The target is a helix-turn-helix domain-containing protein from Curtobacterium, possibly just one domain of it.

Target sequence: MTVDAPMKTELPSPRLRRLLTLAETADALRKNESQLRWMIQQKTAPPHAKVGGRIYFDADLLAAWLDEQFEASA

Starting antibody Fv, numbered sequentially along VH and VL: VH: EVQLVESGGGLVQPGGSLRLSCAASGFKIILGPMHWVRQAPGKGLEWVASINAYDGETYYADSVKGRFTISADTSKNTAYLQMNSLRAEDTAVYYCARRKNSPFDDDNTGLAYWGQGTLVTVSS VL: DIQMTQSPSSLSASVGDRVTITCRASQDIGDLLAWYQQKPGKAPKLLIYSASSLASGVPSRFSGSRSGTDFTLTISSLQPEDFATYYCQQFDINTGKRTFGQGTKVEIK

This is the structural model for those sequences.
Amino acid sequence: MTVDAPMKTELPSPRLRRLLTLAETADALRKNESQLRWMIQQKTAPPHAKVGGRIYFDADLLAAWLDEQFEASA
Amino acid sequence: EVQLVESGGGLVQPGGSLRLSCAASGFKIILGPMHWVRQAPGKGLEWVASINAYDGETYYADSVKGRFTISADTSKNTAYLQMNSLRAEDTAVYYCARRKNSPFDDDNTGLAYWGQGTLVTVSS
Amino acid sequence: DIQMTQSPSSLSASVGDRVTITCRASQDIGDLLAWYQQKPGKAPKLLIYSASSLASGVPSRFSGSRSGTDFTLTISSLQPEDFATYYCQQFDINTGKRTFGQGTKVEIK
Repeated sequence: MTVDAPMKTELPSPRLRRLLTLAETADALRKNESQLRWMIQQKTAPPHAKVGGRIYFDADLLAAWLDEQFEASA
Repeated sequence: EVQLVESGGGLVQPGGSLRLSCAASGFKIILGPMHWVRQAPGKGLEWVASINAYDGETYYADSVKGRFTISADTSKNTAYLQMNSLRAEDTAVYYCARRKNSPFDDDNTGLAYWGQGTLVTVSS
Repeated sequence: DIQMTQSPSSLSASVGDRVTITCRASQDIGDLLAWYQQKPGKAPKLLIYSASSLASGVPSRFSGSRSGTDFTLTISSLQPEDFATYYCQQFDINTGKRTFGQGTKVEIK
């Protein structure tokens, strides 16, 4: 048995590392920021939170939100 | 397919309490708001409450504020309506409802999905 | 709060008739209005969202329009399955509240 170099584990919560800004989310949805802000006002936007006066989107929840649009969730 | 199934309705005396459930399938309730809408016998539709499960924000009609509490359990994919201090005018069929999420229709705020309703009767 | 005044409360019509139902909002709501159809003992069915957009699977004889705070649902040629009660519903983005009109019952003449 060879002695393998220890592998450092990845962080346990990828959600903390995968936040998207308003601009990044708008780009991912093929929209401008004004359109995404309107979606937020209408309660039609993907899951988001306001942290320190800025709006962030969880990348995993955004992906799930998009999957709902393209696949039946049976 | 998307399904919403209400349960928990029944007969209760004024001042009593009931808890309604709305079990969702075909989508995850964390991804968009859930709504309760009621209809008294022979009357029109009345919105009751809404919840955004992802941030916990809640909204209530003035007629129920302080007496009803909407909540959600995302692990069970279920929304709830706790109804306290019930009055005769709360007698109604209670529906849960939800919009269709659509990044391609920014303005789609209509309630596309509805359950079949559960009857609440408040009577002496 | 925003009030919705729906008219008429009921109407009688024959198959083939053009039917018009109106809702007026007490203040500017933009296009944040939906129309629903409800048959006895059934849950409401979404017909129109965003004032004029046809919901999936709804026949093209249904249409919606807006002029200021006045909103109209039109059925261009009434069919037997269209005898039902119709409701408008607005969404107030400032309060998160929703309000339905009082309903219009469409009956066979």

All structures and binding changes here were predicted by computation, not measured.

## Mutant 1

VH K28→S + VH R99→I + VL L32→F replaced residues that grazed target E68, packed against target T44 and brushed target Q42, respectively. What this did, basically, was sharply reduce predicted binding. No reliable pose emerged, so the cause was unclear.

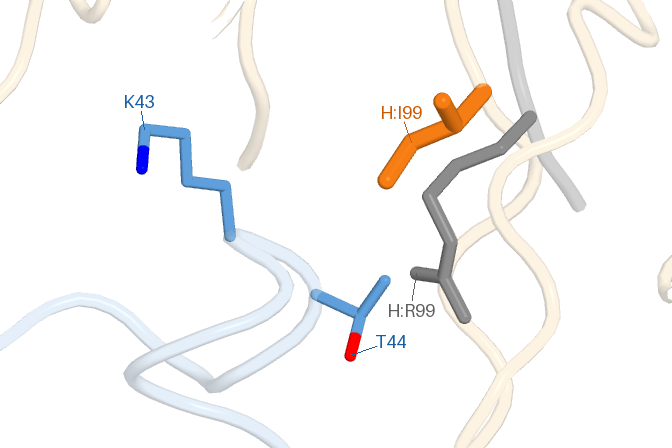
VH R99→I near target K43 and T44, with the old side chain gray, the new one orange and target residues blue. The close-ups each come from a single predicted structure, whose polar contacts are dashed; the text follows the consensus of the predictions, so the two can differ.

## Mutant 2

VH N101→L replaced an asparagine that lay against target W65 and hydrogen-bonded to E68 and, through backbone, Q69. Following it, the modelled complex showed essentially unchanged binding. Leucine packed against target W65 and E68, perhaps compensating for the lost hydrogen bonds. The starting design remained the template.

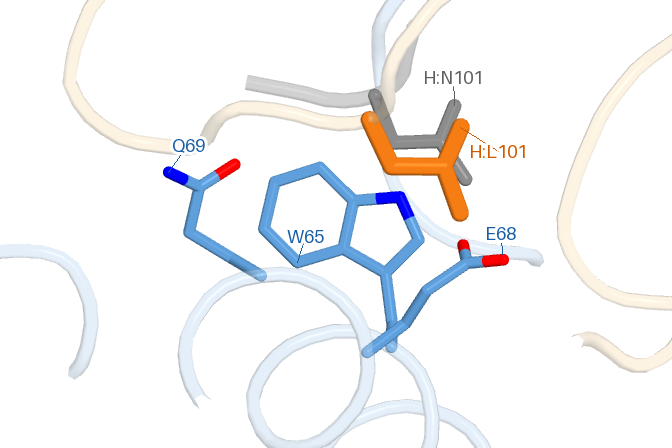
VH N101→L beside target W65, E68 and Q69.

## Mutant 3

Next came VH R99→T + VH D106→L + VL F91→N. The arginine had touched target T44, and the phenylalanine target Q42 and K43. The aspartate had salt-bridged to target K31, with further contacts to M39, Q42 and T44. Predicted binding was greatly diminished, with no dependable pose. Losing the charge pair or the aromatic packing could have contributed.

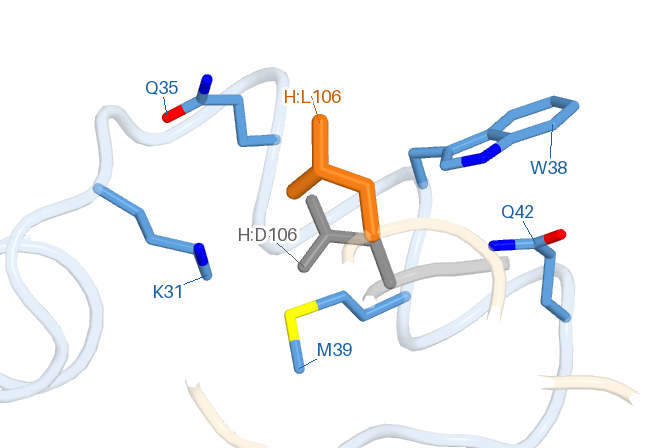
VH D106→L among target K31, Q35, W38, M39 and Q42.

## Mutant 4

In VH L31→Y + VH D55→N + VL F91→Y, the old leucine had nestled against target P47, A64 and W65, the aspartate had skimmed target H48, and the phenylalanine had met target Q42 and K43. Relative to the template, the variant cut predicted binding severely. It could not be placed confidently; tyrosine may have crowded the leucine's site.

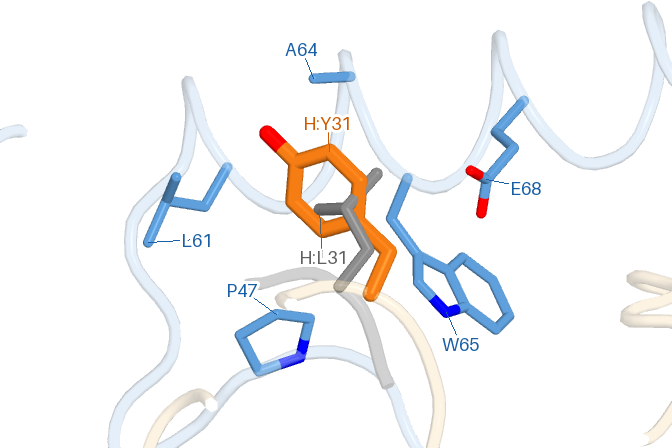
VH L31→Y with target P47, L61, A64, W65 and E68.

## Mutant 5

VH R98→K changed an arginine salt-bridged to target E68. Modelled with the target, this variant seemed no different as a binder and was not kept. Lysine hardly reached target E68, suggesting the bridge was not essential while the position stayed positive.

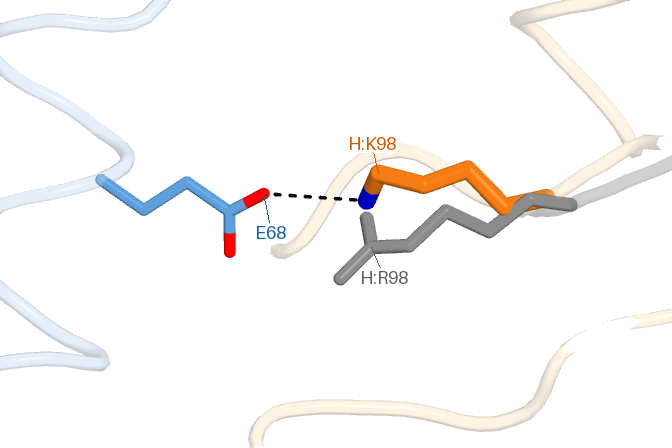
VH R98→K beside target E68.

## Mutant 6

VH Y54→M + VH N101→D + VH F104→L altered contacts with target P47 and H48, target W65, E68 and Q69, and target F70, respectively. With these in place, the binder was predicted to fall far below the template. No trustworthy pose was found. Losing aromatic rings or placing a negative charge near target E68 might explain it.

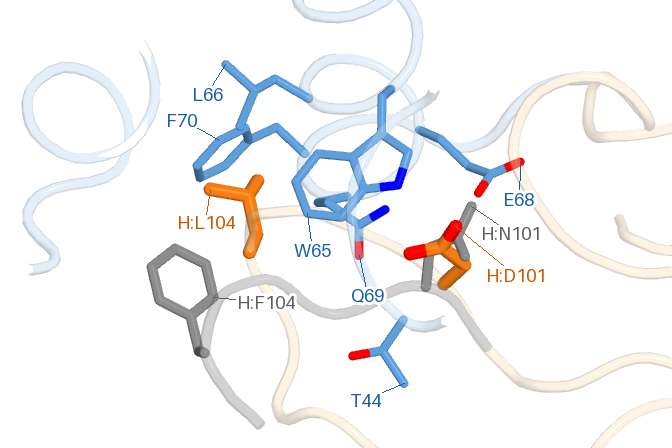
VH N101→D + VH F104→L laid onto the template's pose, with target T44, W65, L66, E68, Q69 and F70.

## Mutant 7

VH L31→W + VH D55→L + VL I93→T replaced the leucine on target P47, A64 and W65, the aspartate near target H48, and an isoleucine against target W38 and Q41. The combination drastically weakened computed binding and left the pose uncertain. Bulk at VH 31 was again a suspect, as was lost hydrophobic packing at VL 93.

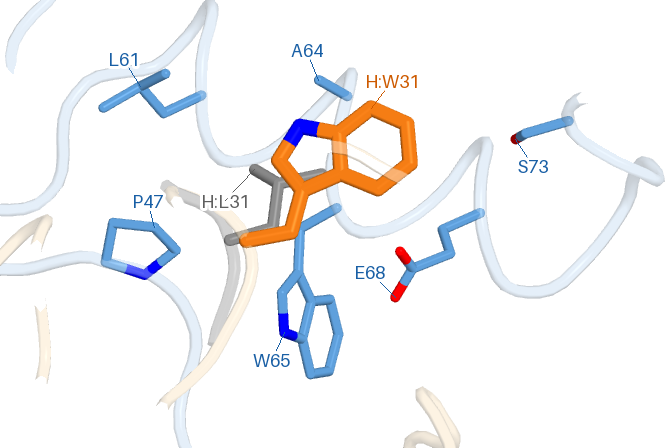
VH L31→W laid onto the template's pose, with target P47, L61, A64, W65, E68 and S73.

## Mutant 8

VH P103→I replaced a CDR-H3 proline that rested on target W65 and Q69, its backbone hydrogen-bonded to target K31. Afterwards the complex showed improved predicted binding, and this became the template. Isoleucine kept those contacts, reached target L29 and added a backbone hydrogen bond to target Q69. It probably filled the hydrophobic patch better, while offering the backbone NH that proline lacks.

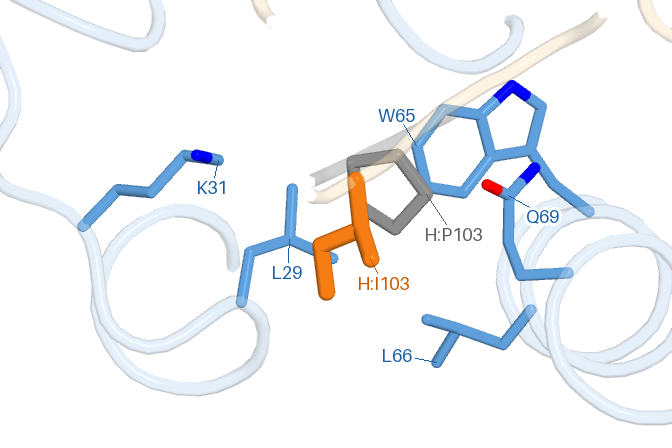
VH P103→I with the old binder laid onto the new pose, near target L29, K31, W65, L66 and Q69.

## Mutant 9

For VH L31→H + VH G56→W + VH R99→Y, the old leucine had contacted target P47, L61, A64 and W65, the glycine nothing consistently, and the arginine target T44. Computed binding dropped steeply, without a credible pose. Histidine may have suited the leucine's nonpolar surroundings poorly, though the other replacements could equally have been responsible.

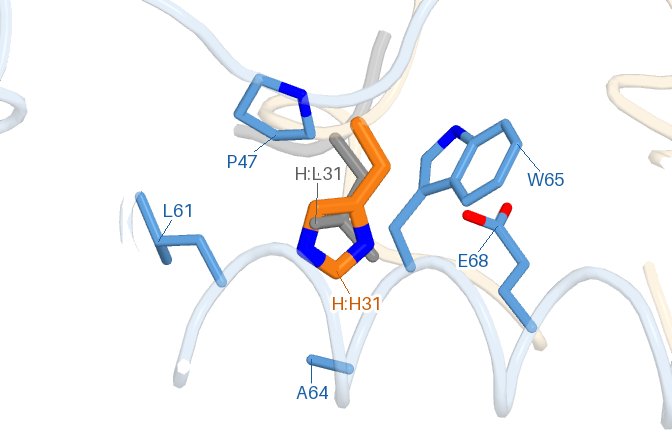
VH L31→H among target P47, L61, A64, W65 and E68.

## Mutant 10

VH F27→V + VH D107→G changed a phenylalanine against target E68 and an aspartate at the fringe of target W38 and Q42. The pair improved predicted binding over the template, and both were carried forward. Valine still touched target E68, which gained a backbone hydrogen bond from VH K28 and packing from VH L31, but lost packing from VH N101. Glycine only grazed target Q42. The smaller residues may have let the loops settle, but neither was tested alone.

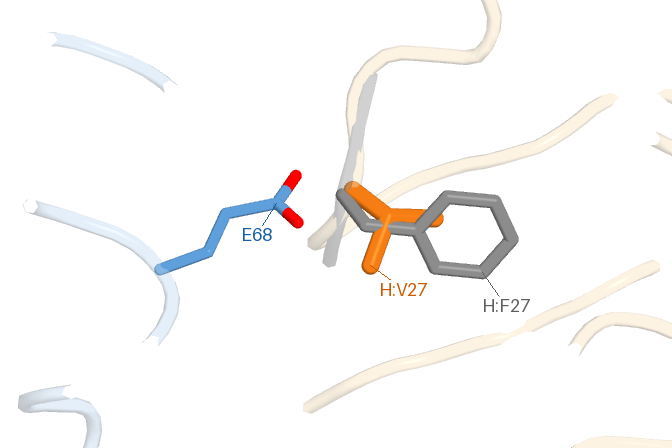
VH F27→V beside target E68.

## Mutant 11

In VH P33→L + VH D55→Y, the proline had just brushed target K43 and the aspartate had no persistent contact. The modelled variant was seemingly a weaker binder and was dropped. Yet leucine packed against target K43, while tyrosine lay on target H48 and A49 and hydrogen-bonded to the H48 backbone. These added contacts did not explain the loss.

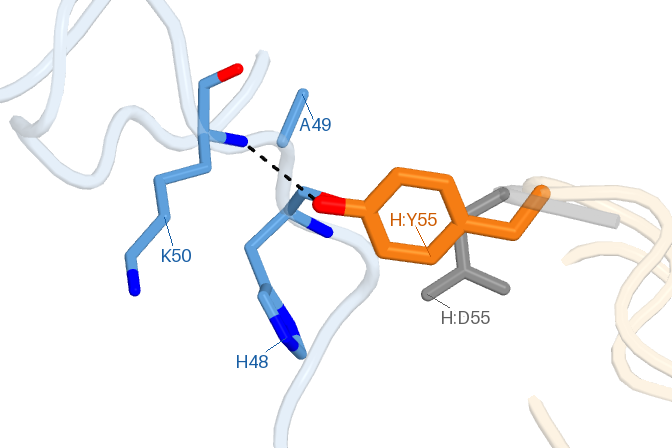
VH D55→Y beside target H48, A49 and K50.

## Mutant 12

VH N52→Q + VH N101→L + VL L32→Y replaced an asparagine skimming target K43, another hydrogen-bonded to target W65, E68 and Q69, and a leucine grazing target Q42. With all three in place, the binder was predicted to outbind the template, which it then replaced. VH Q52 stayed peripheral, VH L101 packed against target W65, E68 and Q69, and VH Y59 lost a hydrogen bond to target K43. VL Y32 packed against target Q42 and hydrogen-bonded to it and W38. Tyrosine's reach and hydroxyl plausibly helped, particularly as VH N101→L alone had been neutral earlier, but its effect was not isolated.

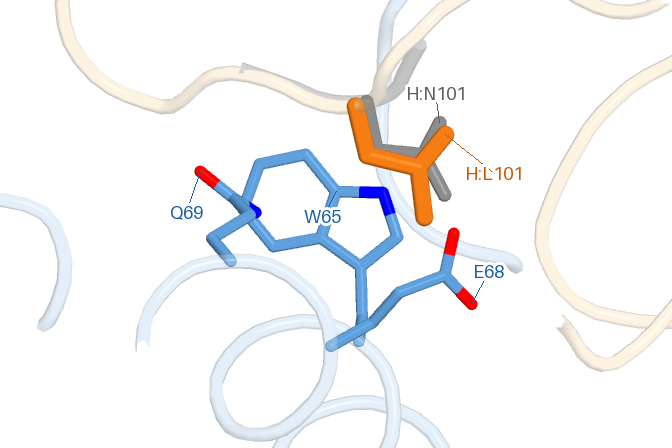
VH N101→L against target W65, E68 and Q69.

## Mutant 13

In VH K28→R + VH S102→D + VL N94→D, the lysine's backbone had bonded to target E68, the serine had skirted target M39, W65 and Q69, and the asparagine had grazed target Q41. Together they left predicted binding about as it was, so the template stayed. The bond to target E68 persisted, VH D102 gained a backbone hydrogen bond to target Q69, and VL D94 bonded to target Q41. Burying charged groups may have offset those gains.

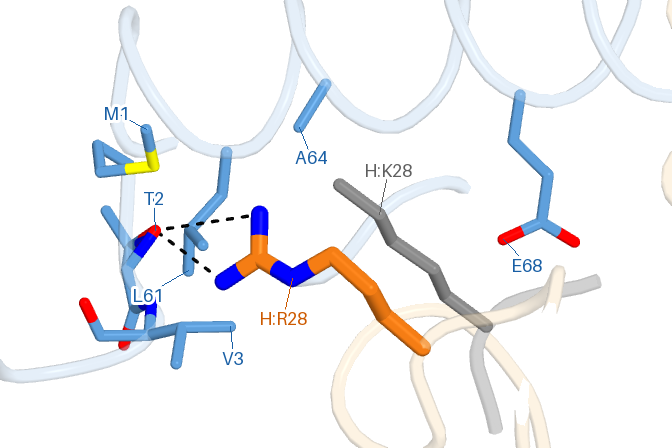
VH K28→R with target M1, T2, V3, L61, A64 and E68.

## Mutant 14

VH I103→P reverted an isoleucine that now packed against target W65, L66 and F70, with backbone hydrogen bonds to K31 and Q69. Following the reversion, the modelled complex showed impaired binding, and isoleucine was retained. Proline lost the target F70 contact and the hydrogen bond to Q69, supporting the reading of mutant 8.

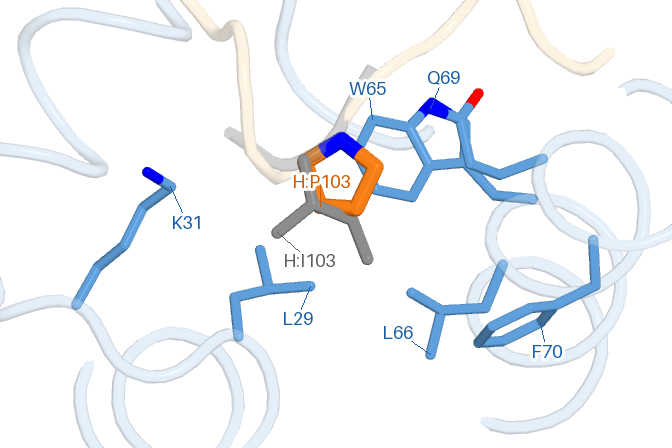
VH I103→P among target L29, K31, W65, L66, Q69 and F70.

## Mutant 15

VH K28→R alone changed the lysine whose backbone bonded to target E68. Predicted binding was preserved, and the template stood. Arginine made the same bond, probably because it did not depend on the side chain.

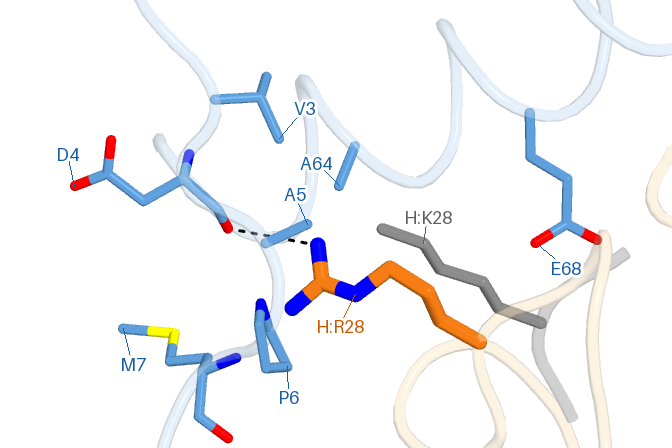
VH K28→R with target V3, D4, A5, P6, M7, A64 and E68.

## Mutant 16

In VH D106→I + VL N94→D + VL R98→Y, the aspartate had salt-bridged to target K31, touched M39 and made backbone hydrogen bonds to Q42 and T44. The asparagine had brushed target Q41, and the arginine had no lasting contact. The variant reduced computed binding relative to the template and was not kept. Isoleucine packed against target Q35, W38 and M39 but lost the salt bridge and the Q42 bond, while neither VL replacement gained contacts. The missing charge pair was a likely, though unisolated, cause.

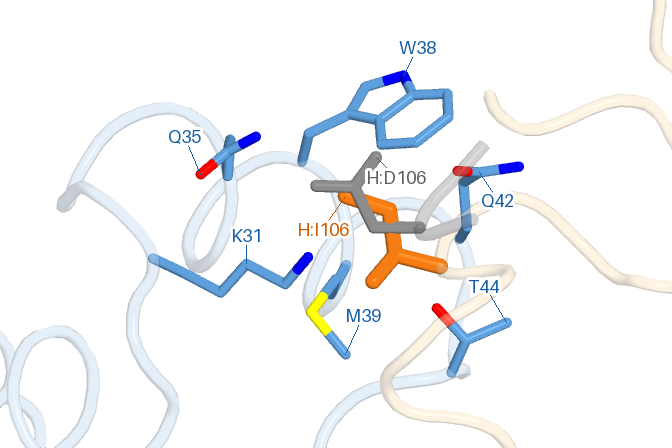
VH D106→I among target K31, Q35, W38, M39, Q42 and T44.

## What the target wants

Mutant 12 was the best overall, carrying VH F27→V + VH N52→Q + VH N101→L + VH P103→I + VH D107→G + VL L32→Y. It was predicted to bind far better than the start, with moderate confidence in its interface.

Final sequence: VH: EVQLVESGGGLVQPGGSLRLSCAASGVKIILGPMHWVRQAPGKGLEWVASIQAYDGETYYADSVKGRFTISADTSKNTAYLQMNSLRAEDTAVYYCARRKLSIFDDGNTGLAYWGQGTLVTVSS VL: DIQMTQSPSSLSASVGDRVTITCRASQDIGDYLAWYQQKPGKAPKLLIYSASSLASGVPSRFSGSRSGTDFTLTISSLQPEDFATYYCQQFDINTGKRTFGQGTKVEIK

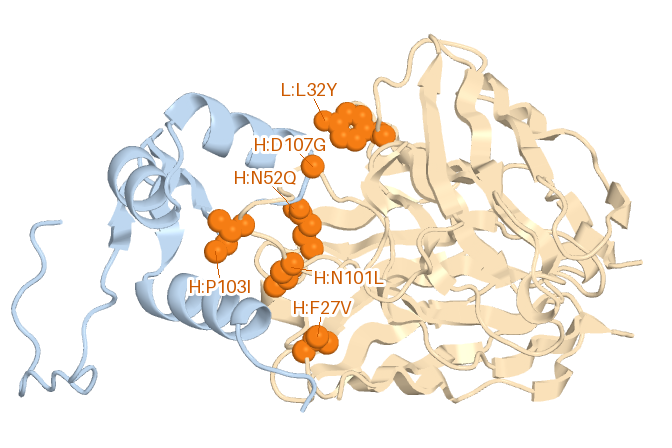
The final complex, with the target pale blue, the binder pale orange and side chains differing from the start as orange spheres.

The predictions most clearly favored isoleucine over proline at VH 103, covering target W65, L66 and F70 with its backbone free to bond to Q69. On evidence from combined replacements, they also favored leucine at VH 31 against target P47, L61, A64 and W65, aspartate at VH 106 opposite target K31, and tyrosine at VL 32 beside target W38 and Q42. Small residues suited VH 27 and 107 together.

The modelled interface also drew on aromatic VH Y54 at target P47 and H48, aromatic VL F91 at target Q42 and K43, aliphatic VL I93 at target W38, and VH R99 at target T44. Lysine or arginine served at VH 28 and 98, and asparagine or leucine at VH 101.

The predictions argued against aromatic rings at VH 31, hydrophobic residues at VH 106, and replacing VH R99 or VL F91, although each was tried only alongside other changes. Extra contacts alone did not reliably improve predicted binding.